# Reshaping a minibinder against a Porphyromonas leucine-rich repeat protein

The starting design was an 83-residue minibinder that laid its first and third helices against a leucine-rich repeat domain-containing protein from Porphyromonas. All structures and outcomes here were computed, so each verdict reflects a prediction rather than a measured affinity.

Target sequence, possibly one domain of the protein: MIGCKYFMCRVLPSLTIPDSVTAIGDFAFGRCESLTSLTIPNSVTSIRDWTLSWCFSLTSLTIPDSVTSMGQGALYGCDNLNQSTREELEHRFGERIFWYVC

Starting binder sequence: SAQDYLNEMKKLMPDFFDAIKGIPPSDTDSVEKLRNEVKAKMEGLINDPKLQDEEMREALIFVLELFDLMVDREIEKKKKAAA

The two are predicted to dock like this:
């Protein structure tokens, strides 16, 4: 599943991922700039690279325990993500998901 | 395959950002030059006539747009560091 079908999501404040989805592809929700929260369904086991990159309005994100891998830069530019969520996700997946370049 | 194009686009981004780590904050002109070189490679993939998947072509254009935004952010960081 390639995420570029979601390029219209720049203006959407929310979206729903169907329970049939098992993997979220590279750049799938890139530049969902209005998205404030997202819930990943328990059917998902992998989140690829740059998936939520530049989601700068995102404050709340729930990644279920079913997700075992999260790609490089998946949360790059998510500058408004609350601190406890950032710390939890960095602990689970490593700092590479935020891709601290400089 | 169409996925190979996206994979090639993905490889250009880490290489660029690794390269600019060594560029001094006062030398944003070198960052701009490197940005343009990478964009030319991305445009080559976007415009490859062998790529017939229009959804993939739109995905590659989106990646190019994201790359530009990321580079703008890094240039602003360097300018603040140089001030």
């Amino acid at each position: 599943m390639i995420g570029c079908k979601y390029f219209m999501c720049r203006v959407l404040p929310s979206l729903t991922i169907p329970d049939s989805v098992t993997a979220i592809g590279d750049f799938a929700f890139g530049r969902c700039e209005s998205l404030t929260s997202l819930t990943i369904p328990n059917s998902v086991t992998s989140i690829r690279d740059w998936t939520l990159s530049w989601c700068f309005s995102l404050t709340s994100l729930t990644i279920p325990d079913s997700v075992t891998s999260m790609g490089q830069g998946a949360l790059y530019g998510c500058d408004n993500l609350n601190q406890s969520t950032r710390e939890e996700l960095e602990h689970r997946f490593g700092e590479r998901i935020f891709w601290y370049v400089c | 395959s169409a996925q190979d194009y996206l994979n090639e686009m993905k490889k250009l981004m880490p290489d660029f950002f690794d390269a600019i780590k060594g560029i001094p904050p006062s030398d944003t002109d070198s960052v701009e030059k490197l940005r343009n070189e990478v964009k030319a490679k991305m445009e080559g993939l976007i415009n490859d006539p062998k790529l017939q998947d229009e959804e993939m072509r739109e995905a590659l254009i989106f990646v190019l747009e994201l790359f530009d935004l990321m580079v703008d952010r890094e240039i602003e960081k360097k300018k603040k560091a140089a001030a």

The target offered a surface made mostly of loops, with the aromatic residues Phe27, Trp50, Trp54, Tyr76 and Trp99 among charged neighbours. The binder covered these rings with Leu6, Met13, Pro14 and Phe17 from helix 1, and with Phe62, Val63, Leu66, Leu69 and Met70 from helix 3. Salt bridges joined binder Lys10 to target Asp26 and Asp49, binder Glu65 to target Arg31, and binder Arg73 to target Asp79. Binder Glu74 hydrogen-bonded to target Tyr76.

Every replacement below was made in the binder, and each variant was compared with the baseline, the best design up to that point.

## F62E, L66Q and M70L

With F62E, L66Q and M70L in helix 3, the variant scored far below the starting design. Binder Phe62 and Leu66 had both rested on target Phe27, while binder Met70 had met target Trp50, Tyr76 and Trp99. The variant could not be placed reliably. Putting polar groups against an aromatic surface was a plausible cost, although no replacement was tested alone.

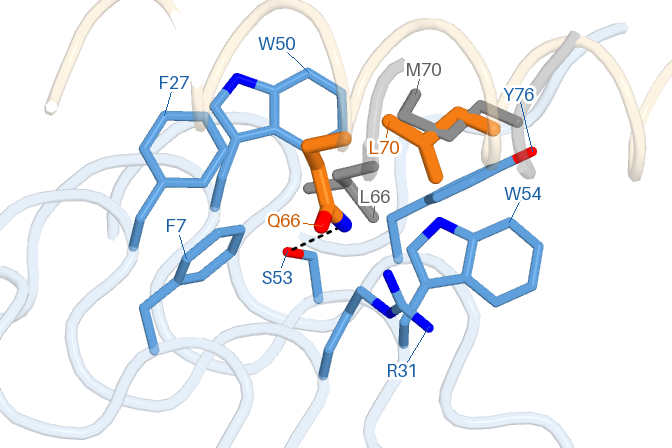
L66Q and M70L near target Phe27, Trp50, Trp54 and Tyr76, with old side chains in gray, new ones in orange and target residues in blue. Only one of the repeated predictions is pictured each time, with dashes for its possible hydrogen bonds; the text follows the consensus of the predictions, so the two can differ.

## K10R

The calculation disfavored K10R in helix 1. The original lysine had paired with target Asp26 and Asp49, close to the positive charge of target Arg48. Arginine preserves the charge in a larger, flatter group, but without a dependable model of the complex the cause remained unclear.

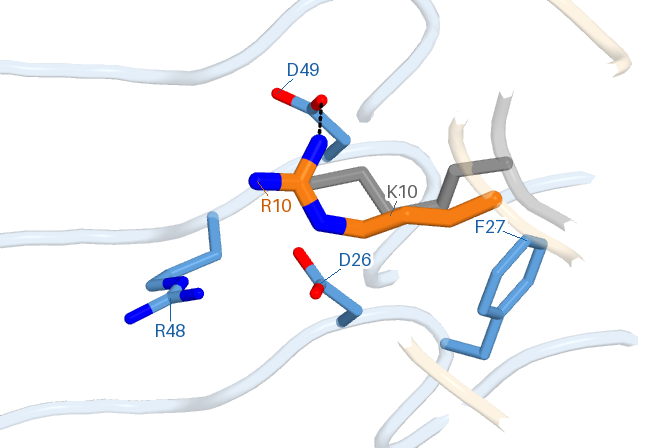
K10R beside target Asp26, Phe27, Arg48 and Asp49.

## K10H

K10H scored below the baseline as well. Histidine is shorter than lysine and mostly neutral, so it may have been a poorer partner for target Asp26 and Asp49. Its placement was too uncertain to confirm this, and the starting design remained the baseline.

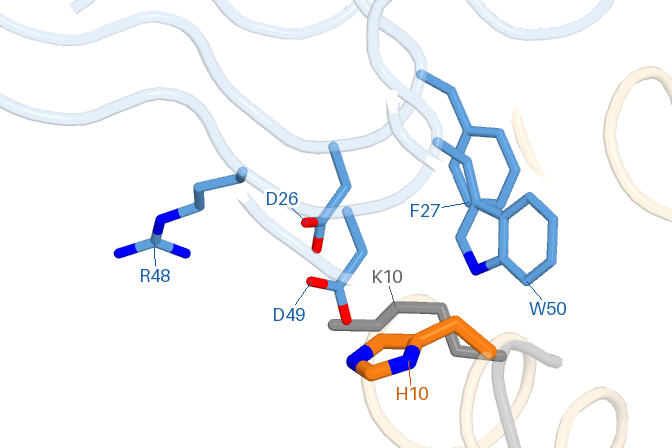
K10H with target Asp26, Arg48, Asp49 and Trp50.

## P14N, A59F and R73Y

When P14N, A59F and R73Y were combined, the modelled interface improved. In helix 1, Pro14 had leaned on target Trp99, whereas Asn14 hydrogen-bonded to target Asp49 and Trp50. In helix 3, Phe59 kept alanine's contact with target Cys4 and also reached target Phe27. Binder Tyr73 stayed against target Trp54 and exchanged arginine's salt bridge with target Asp79 for a hydrogen bond.

Elsewhere, binder Phe17 gained packing on target Trp50 and Tyr76, while binder Glu65 lost its salt bridge. New hydrogen bonds and wider aromatic coverage may both have contributed. All three replacements were carried forward.

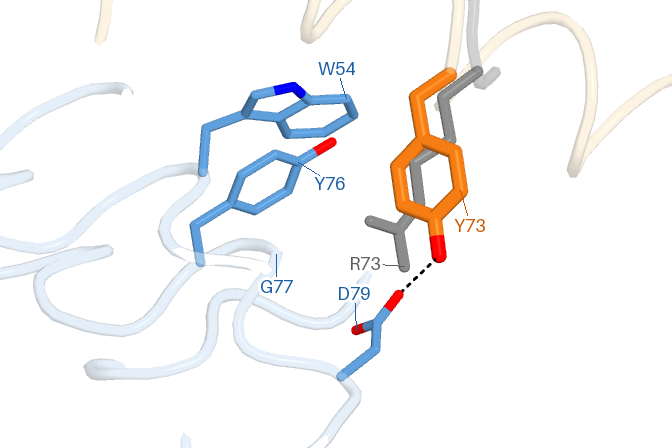
R73Y near target Trp54, Tyr76 and Asp79.

## L6N, K10H and N14Q

The helix 1 replacements L6N, K10H and N14Q made the modelled interaction much weaker. Binder Asn6 only grazed target Phe27, on which leucine had packed. Binder His10 hydrogen-bonded to target Asp49 but lacked lysine's salt bridges, and the longer Gln14 lost asparagine's hydrogen bonds. Together, these losses probably loosened the helix's hold.

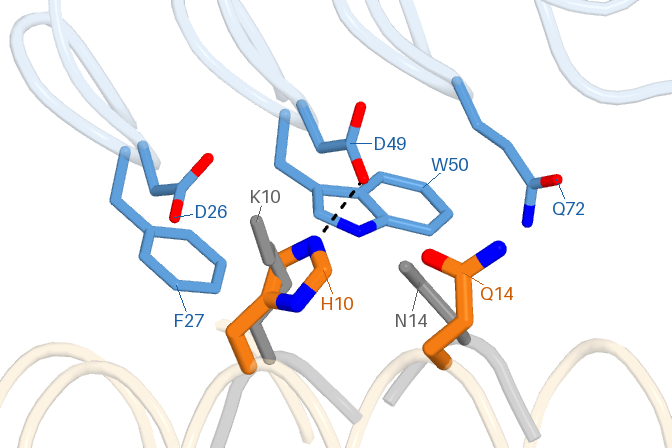
K10H and N14Q among target Asp26, Asp49, Trp50 and Gln72.

## I20V, L69W and E74M

A variant carrying I20V, L69W and E74M was predicted to bind more weakly. Binder Val20, in helix 1, gained contact with target Trp99, and binder Trp69 reached target Trp54 as well as Arg31. Binder Met74 also settled on target Trp99, giving up glutamate's hydrogen bond to target Tyr76. The added nonpolar contact apparently did not repay what was lost.

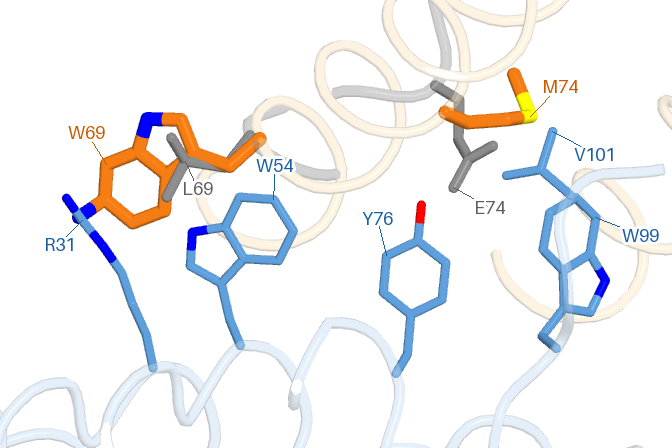
E74M and L69W with target Arg31, Trp54, Tyr76 and Trp99.

## F62Y and E74P

The modelled interface deteriorated with F62Y and E74P. Binder Tyr62 retained the ring's contacts with target Phe7, Gly30 and Arg31 and added a hydrogen bond to the Gly30 backbone. Binder Pro74 still touched target Tyr76 but no longer hydrogen-bonded to it. That loss, or proline's tendency to disrupt helices, may have outweighed the new bond.

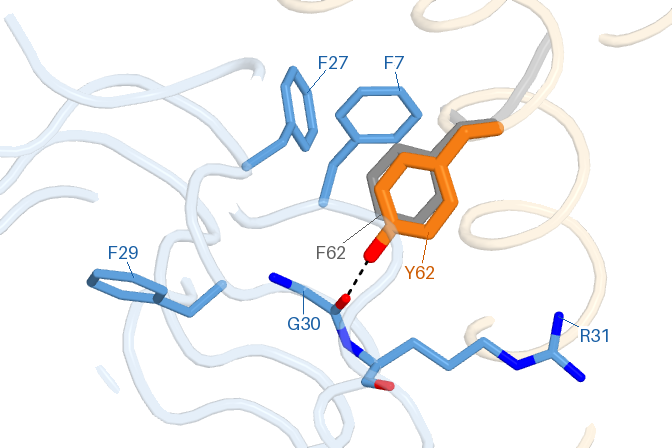
F62Y beside target Phe7, Gly30 and Arg31.

## K10R in the P14N, A59F, R73Y background

Made on the current baseline, K10R scored above it and was kept. Like lysine, binder Arg10 lay against target Asp26, Phe27 and Asp49, but it formed a salt bridge only with Asp26, and binder Leu66 lost contact with target Phe27. These contacts did not explain the gain. The same replacement had been disfavored in the starting design, so its effect depended on the surrounding sequence.

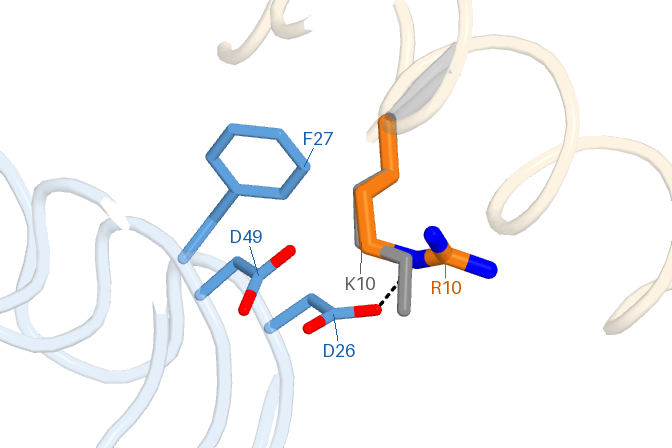
K10R with target Asp26, Phe27 and Asp49.

## M70Q, E74Q and K78M

Together, M70Q, E74Q and K78M were strongly disfavored by the calculation. Binder Met70 had packed on target Trp50 and Tyr76, binder Glu74 had hydrogen-bonded to that tyrosine, and binder Lys78 had merely brushed target Val101. No trustworthy arrangement emerged for the variant. Glutamine may have been a poor substitute for both a nonpolar side chain and a charged hydrogen-bond acceptor.

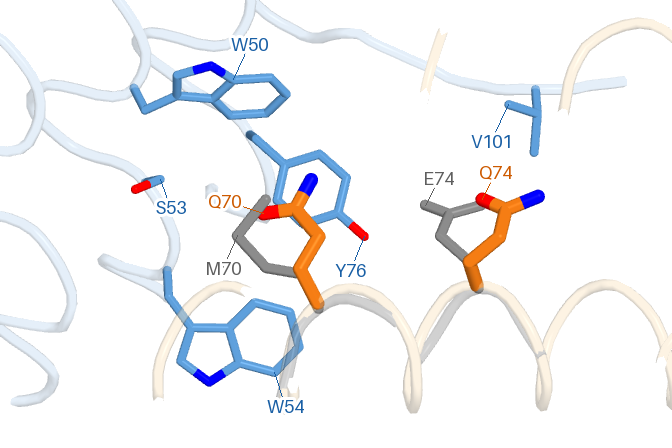
M70Q and E74Q, overlaid on the earlier design's pose, near target Trp50, Trp54 and Tyr76.

## F17G, F62V and Y73W

Introducing F17G, F62V and Y73W gave a variant that scored far below the baseline. Binder Phe17 had spanned target Trp50, Tyr76 and Trp99, but glycine scarcely reached Trp99. Binder Val62 held on to target Phe7 alone, and binder Trp73 stayed on target Trp54 without tyrosine's hydrogen bond to target Asp79. Removing the phenylalanine rings likely left gaps, and glycine may also have destabilized helix 1.

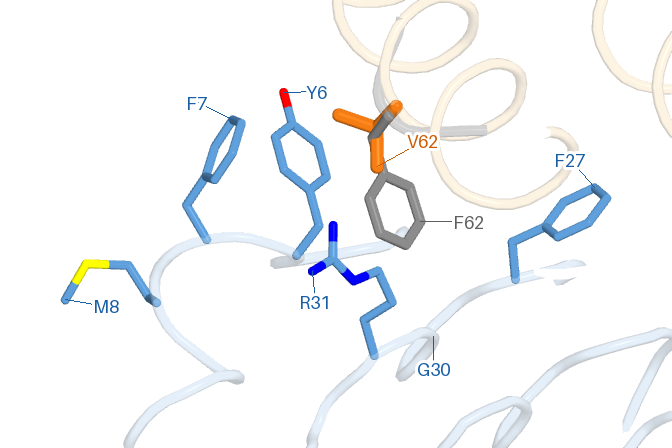
F62V near target Phe7, Phe27, Gly30 and Arg31.

## E74K

With E74K alone, the binder was predicted to bind much more weakly. Lysine abandoned the hydrogen bond to target Tyr76, instead lying on target Trp99 and bonding to the backbone of target Val101. Farther along the helix, binder Phe59 and Phe62 both lost contact with target Phe7. Glutamate can accept a hydrogen bond from a tyrosine hydroxyl and charged lysine cannot, which suggested that this pairing helped seat helix 3.

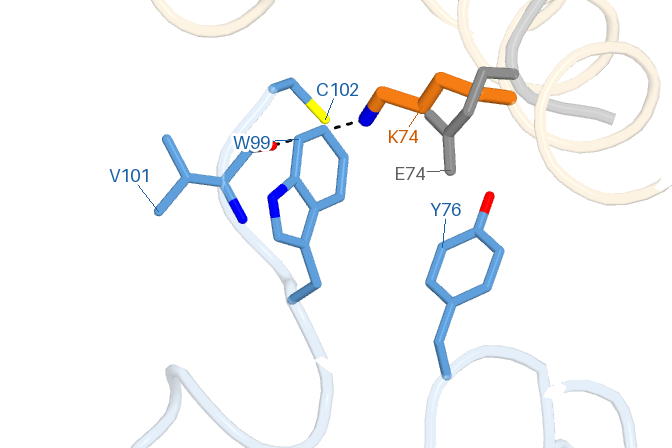
E74K among target Tyr76, Trp99 and Val101.

## F17H

The single replacement F17H weakened the modelled interaction. Histidine remained against target Trp50 and Trp99, with a backbone hydrogen bond to the latter, but no longer reached target Tyr76. Binder Phe59 also lost contact with target Phe7. A smaller, more polar ring seemed less suited to this aromatic cluster.

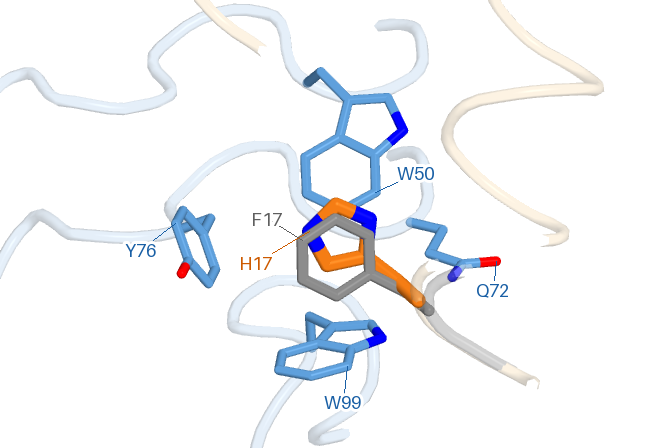
F17H beside target Trp50, Tyr76 and Trp99.

## L6I and L69F

The calculation favored the pair L6I and L69F. Binder Ile6 touched target Asp26 instead of Phe27, while binder Met9 came to rest on that ring. Binder Phe69 kept leucine's partners, target Arg31 and Trp54, and binder Met70 gained contact with the same tryptophan.

An aromatic ring can pair well with both arginine and tryptophan, though the two replacements were not separated. Both entered the baseline, despite losses that included the hydrogen bond from binder Tyr73 to target Asp79.

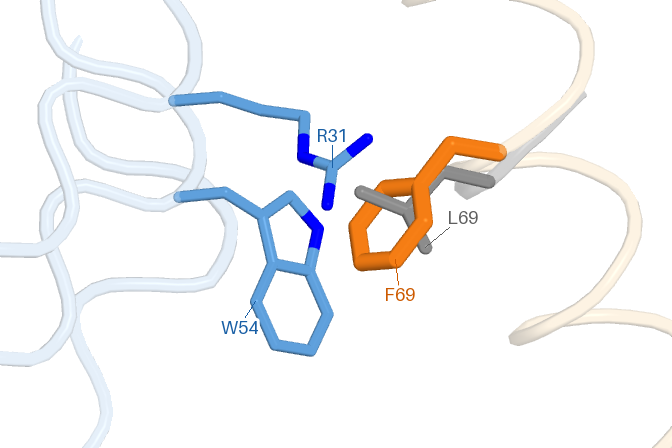
L69F with target Arg31 and Trp54.

## E58D and F69M

The variant with E58D and F69M scored below the new baseline. Binder position 58, in helix 3, hardly touched target Phe7 with either acid. Binder Met69 still met target Arg31 and Trp54, but the recently gained packing of binder Met9 and Met70 disappeared. A flexible chain may have supported that arrangement less well than a phenyl ring.

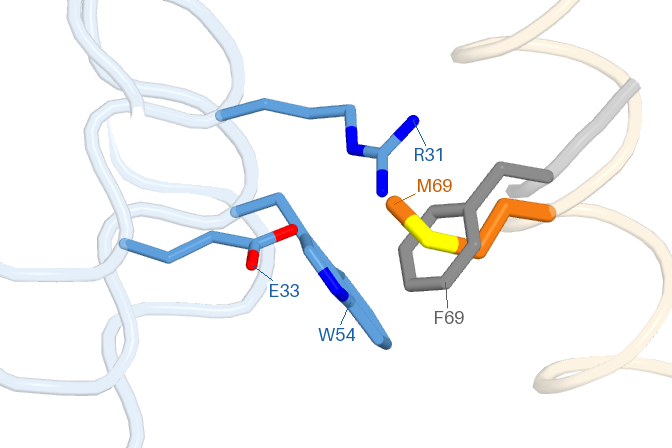
F69M near target Arg31, Glu33 and Trp54.

## F69Y and E74L

After F69Y and E74L, the modelled interface deteriorated sharply. Binder Tyr69 kept target Arg31 but lost target Trp54, and binder Met70 left that tryptophan too. Binder Leu74 retained packing on target Trp99, but its nonpolar side chain could not hydrogen-bond to target Tyr76. Either replacement could have been responsible.

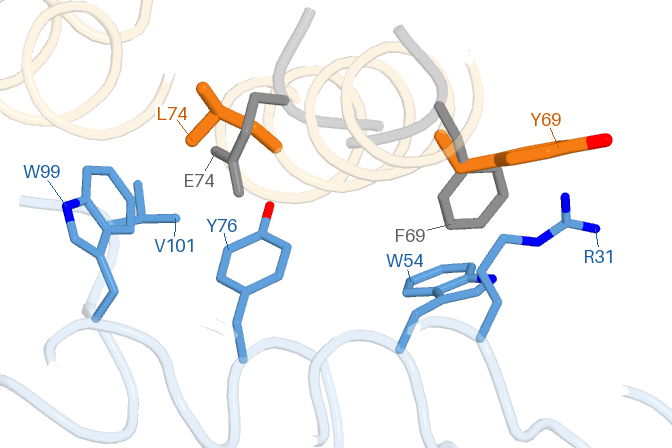
E74L and F69Y among target Arg31, Trp54, Tyr76 and Trp99.

## R10N and Y73M

Weaker binding was predicted for R10N with Y73M. Binder Asn10 hydrogen-bonded to target Asp49 but, being neutral, gave up the salt bridge to target Asp26. Binder Met73 took over tyrosine's contact with target Trp54. The missing charge, the missing ring or both may have mattered.

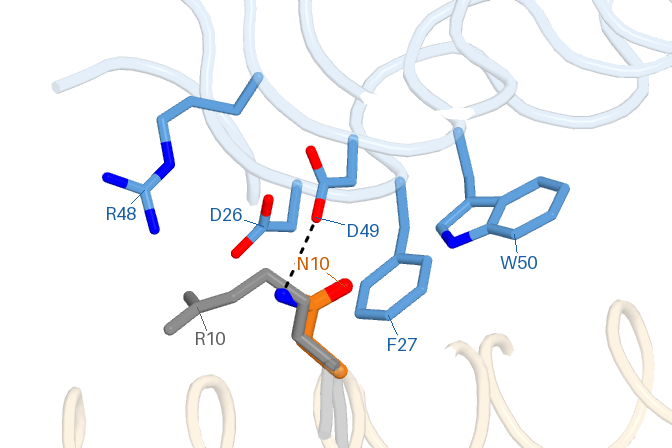
R10N beside target Asp26, Phe27, Arg48 and Asp49.

## F59L and F69A

F59L and F69A left the variant scoring far below the baseline. Binder Leu59 reached target Cys4 and Phe7 but fell short of Phe27, and binder Ala69 touched target Trp54 but no longer Arg31. The smaller side chains probably covered too little of the surface facing helix 3.

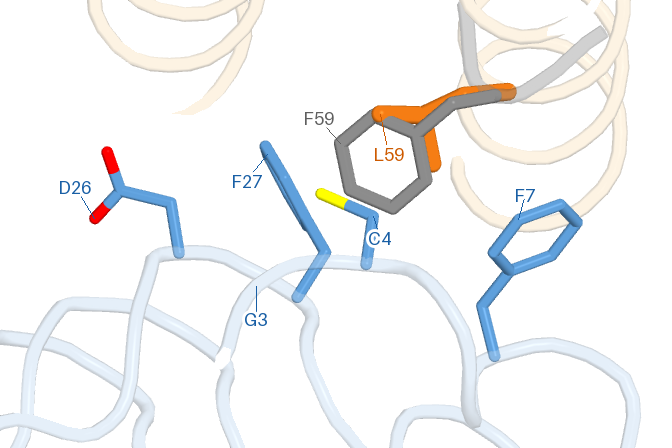
F59L with target Cys4, Phe7 and Phe27.

## V63F, M70A and E74D

The modelled interaction became far weaker with V63F, M70A and E74D. The binder shifted on the target, although its Phe63 met target Phe27 as valine had. Binder Ala70 lost methionine's contacts with target Trp50 and Tyr76, and binder Asp74 kept the hydrogen bond to that tyrosine without glutamate's packing. More bulk at one point on the helix and less at others may have caused the shift.

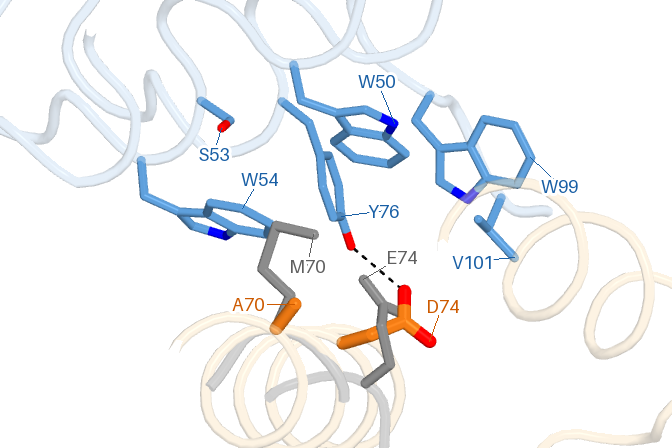
M70A and E74D near target Trp50, Trp54, Tyr76 and Trp99.

## R10K and V63I

The combination of R10K and V63I was heavily disfavored by the calculation. Binder Lys10 formed salt bridges with target Asp26 and Asp49, and binder Ile63 stayed on target Phe27. However, binder Met9 left target Phe27 and binder Met70 left target Trp54. These modest changes did not readily account for so large a drop.

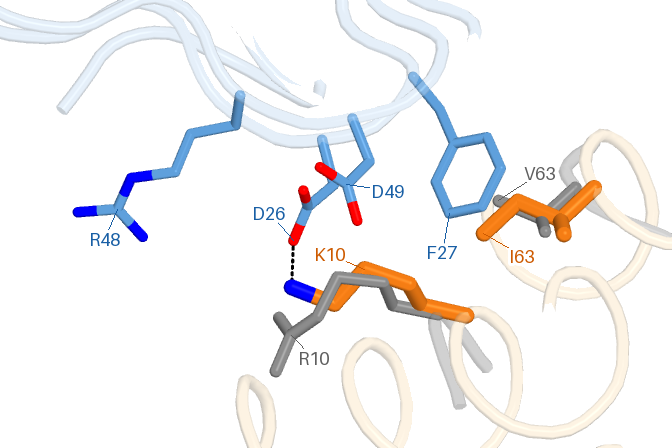
R10K and V63I with target Asp26, Phe27 and Asp49.

## The design with L6I, K10R, P14N, A59F, L69F and R73Y

The best design overall carried L6I, K10R, P14N, A59F, L69F and R73Y. It scored far above the starting design, and its interface was predicted with confidence.

Final binder sequence: SAQDYINEMRKLMNDFFDAIKGIPPSDTDSVEKLRNEVKAKMEGLINDPKLQDEEMREFLIFVLELFDFMVDYEIEKKKKAAA

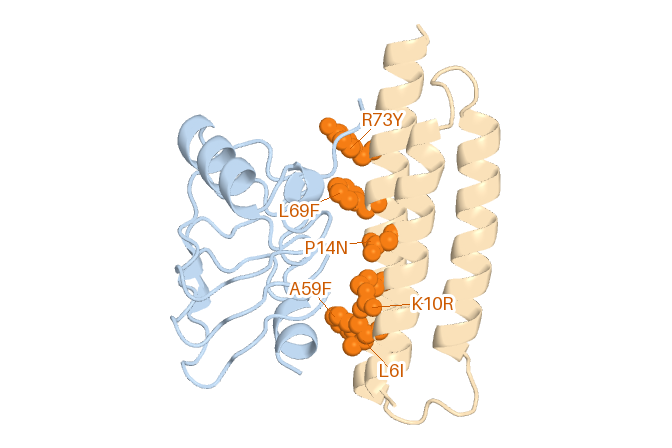
The whole final complex, with the target in pale blue, the binder in pale orange and side chains that differ from the start as orange spheres.

## What the predictions favored against this target

The predictions favored broad nonpolar coverage of the target's aromatic rings. On helix 1, binder Met9 and Met13 covered target Phe27, while binder Phe17 spanned target Trp50 and Trp99 and outperformed histidine. On helix 3, binder Phe59, Phe62 and Val63 gathered around target Phe27, binder Phe69 and Tyr73 met target Trp54, and binder Met70 reached across target Trp50, Trp54 and Tyr76.

A few polar residues completed the favored surface: binder Glu74 for target Tyr76, binder Asn14 for target Asp49 and Trp50, and a positive charge at binder position 10 for target Asp26. Arginine was preferred there only after positions 14, 59 and 73 had changed.

The calculations argued against replacing binder Glu74, since every variant that did so scored lower, although only lysine was tested alone. They also disfavored variants that shrank binder positions 17, 59, 62, 69 or 70 or made them more polar, with most of that evidence coming from combined replacements. An extra hydrogen bond or salt bridge did not by itself predict tighter binding, particularly when packing was lost elsewhere.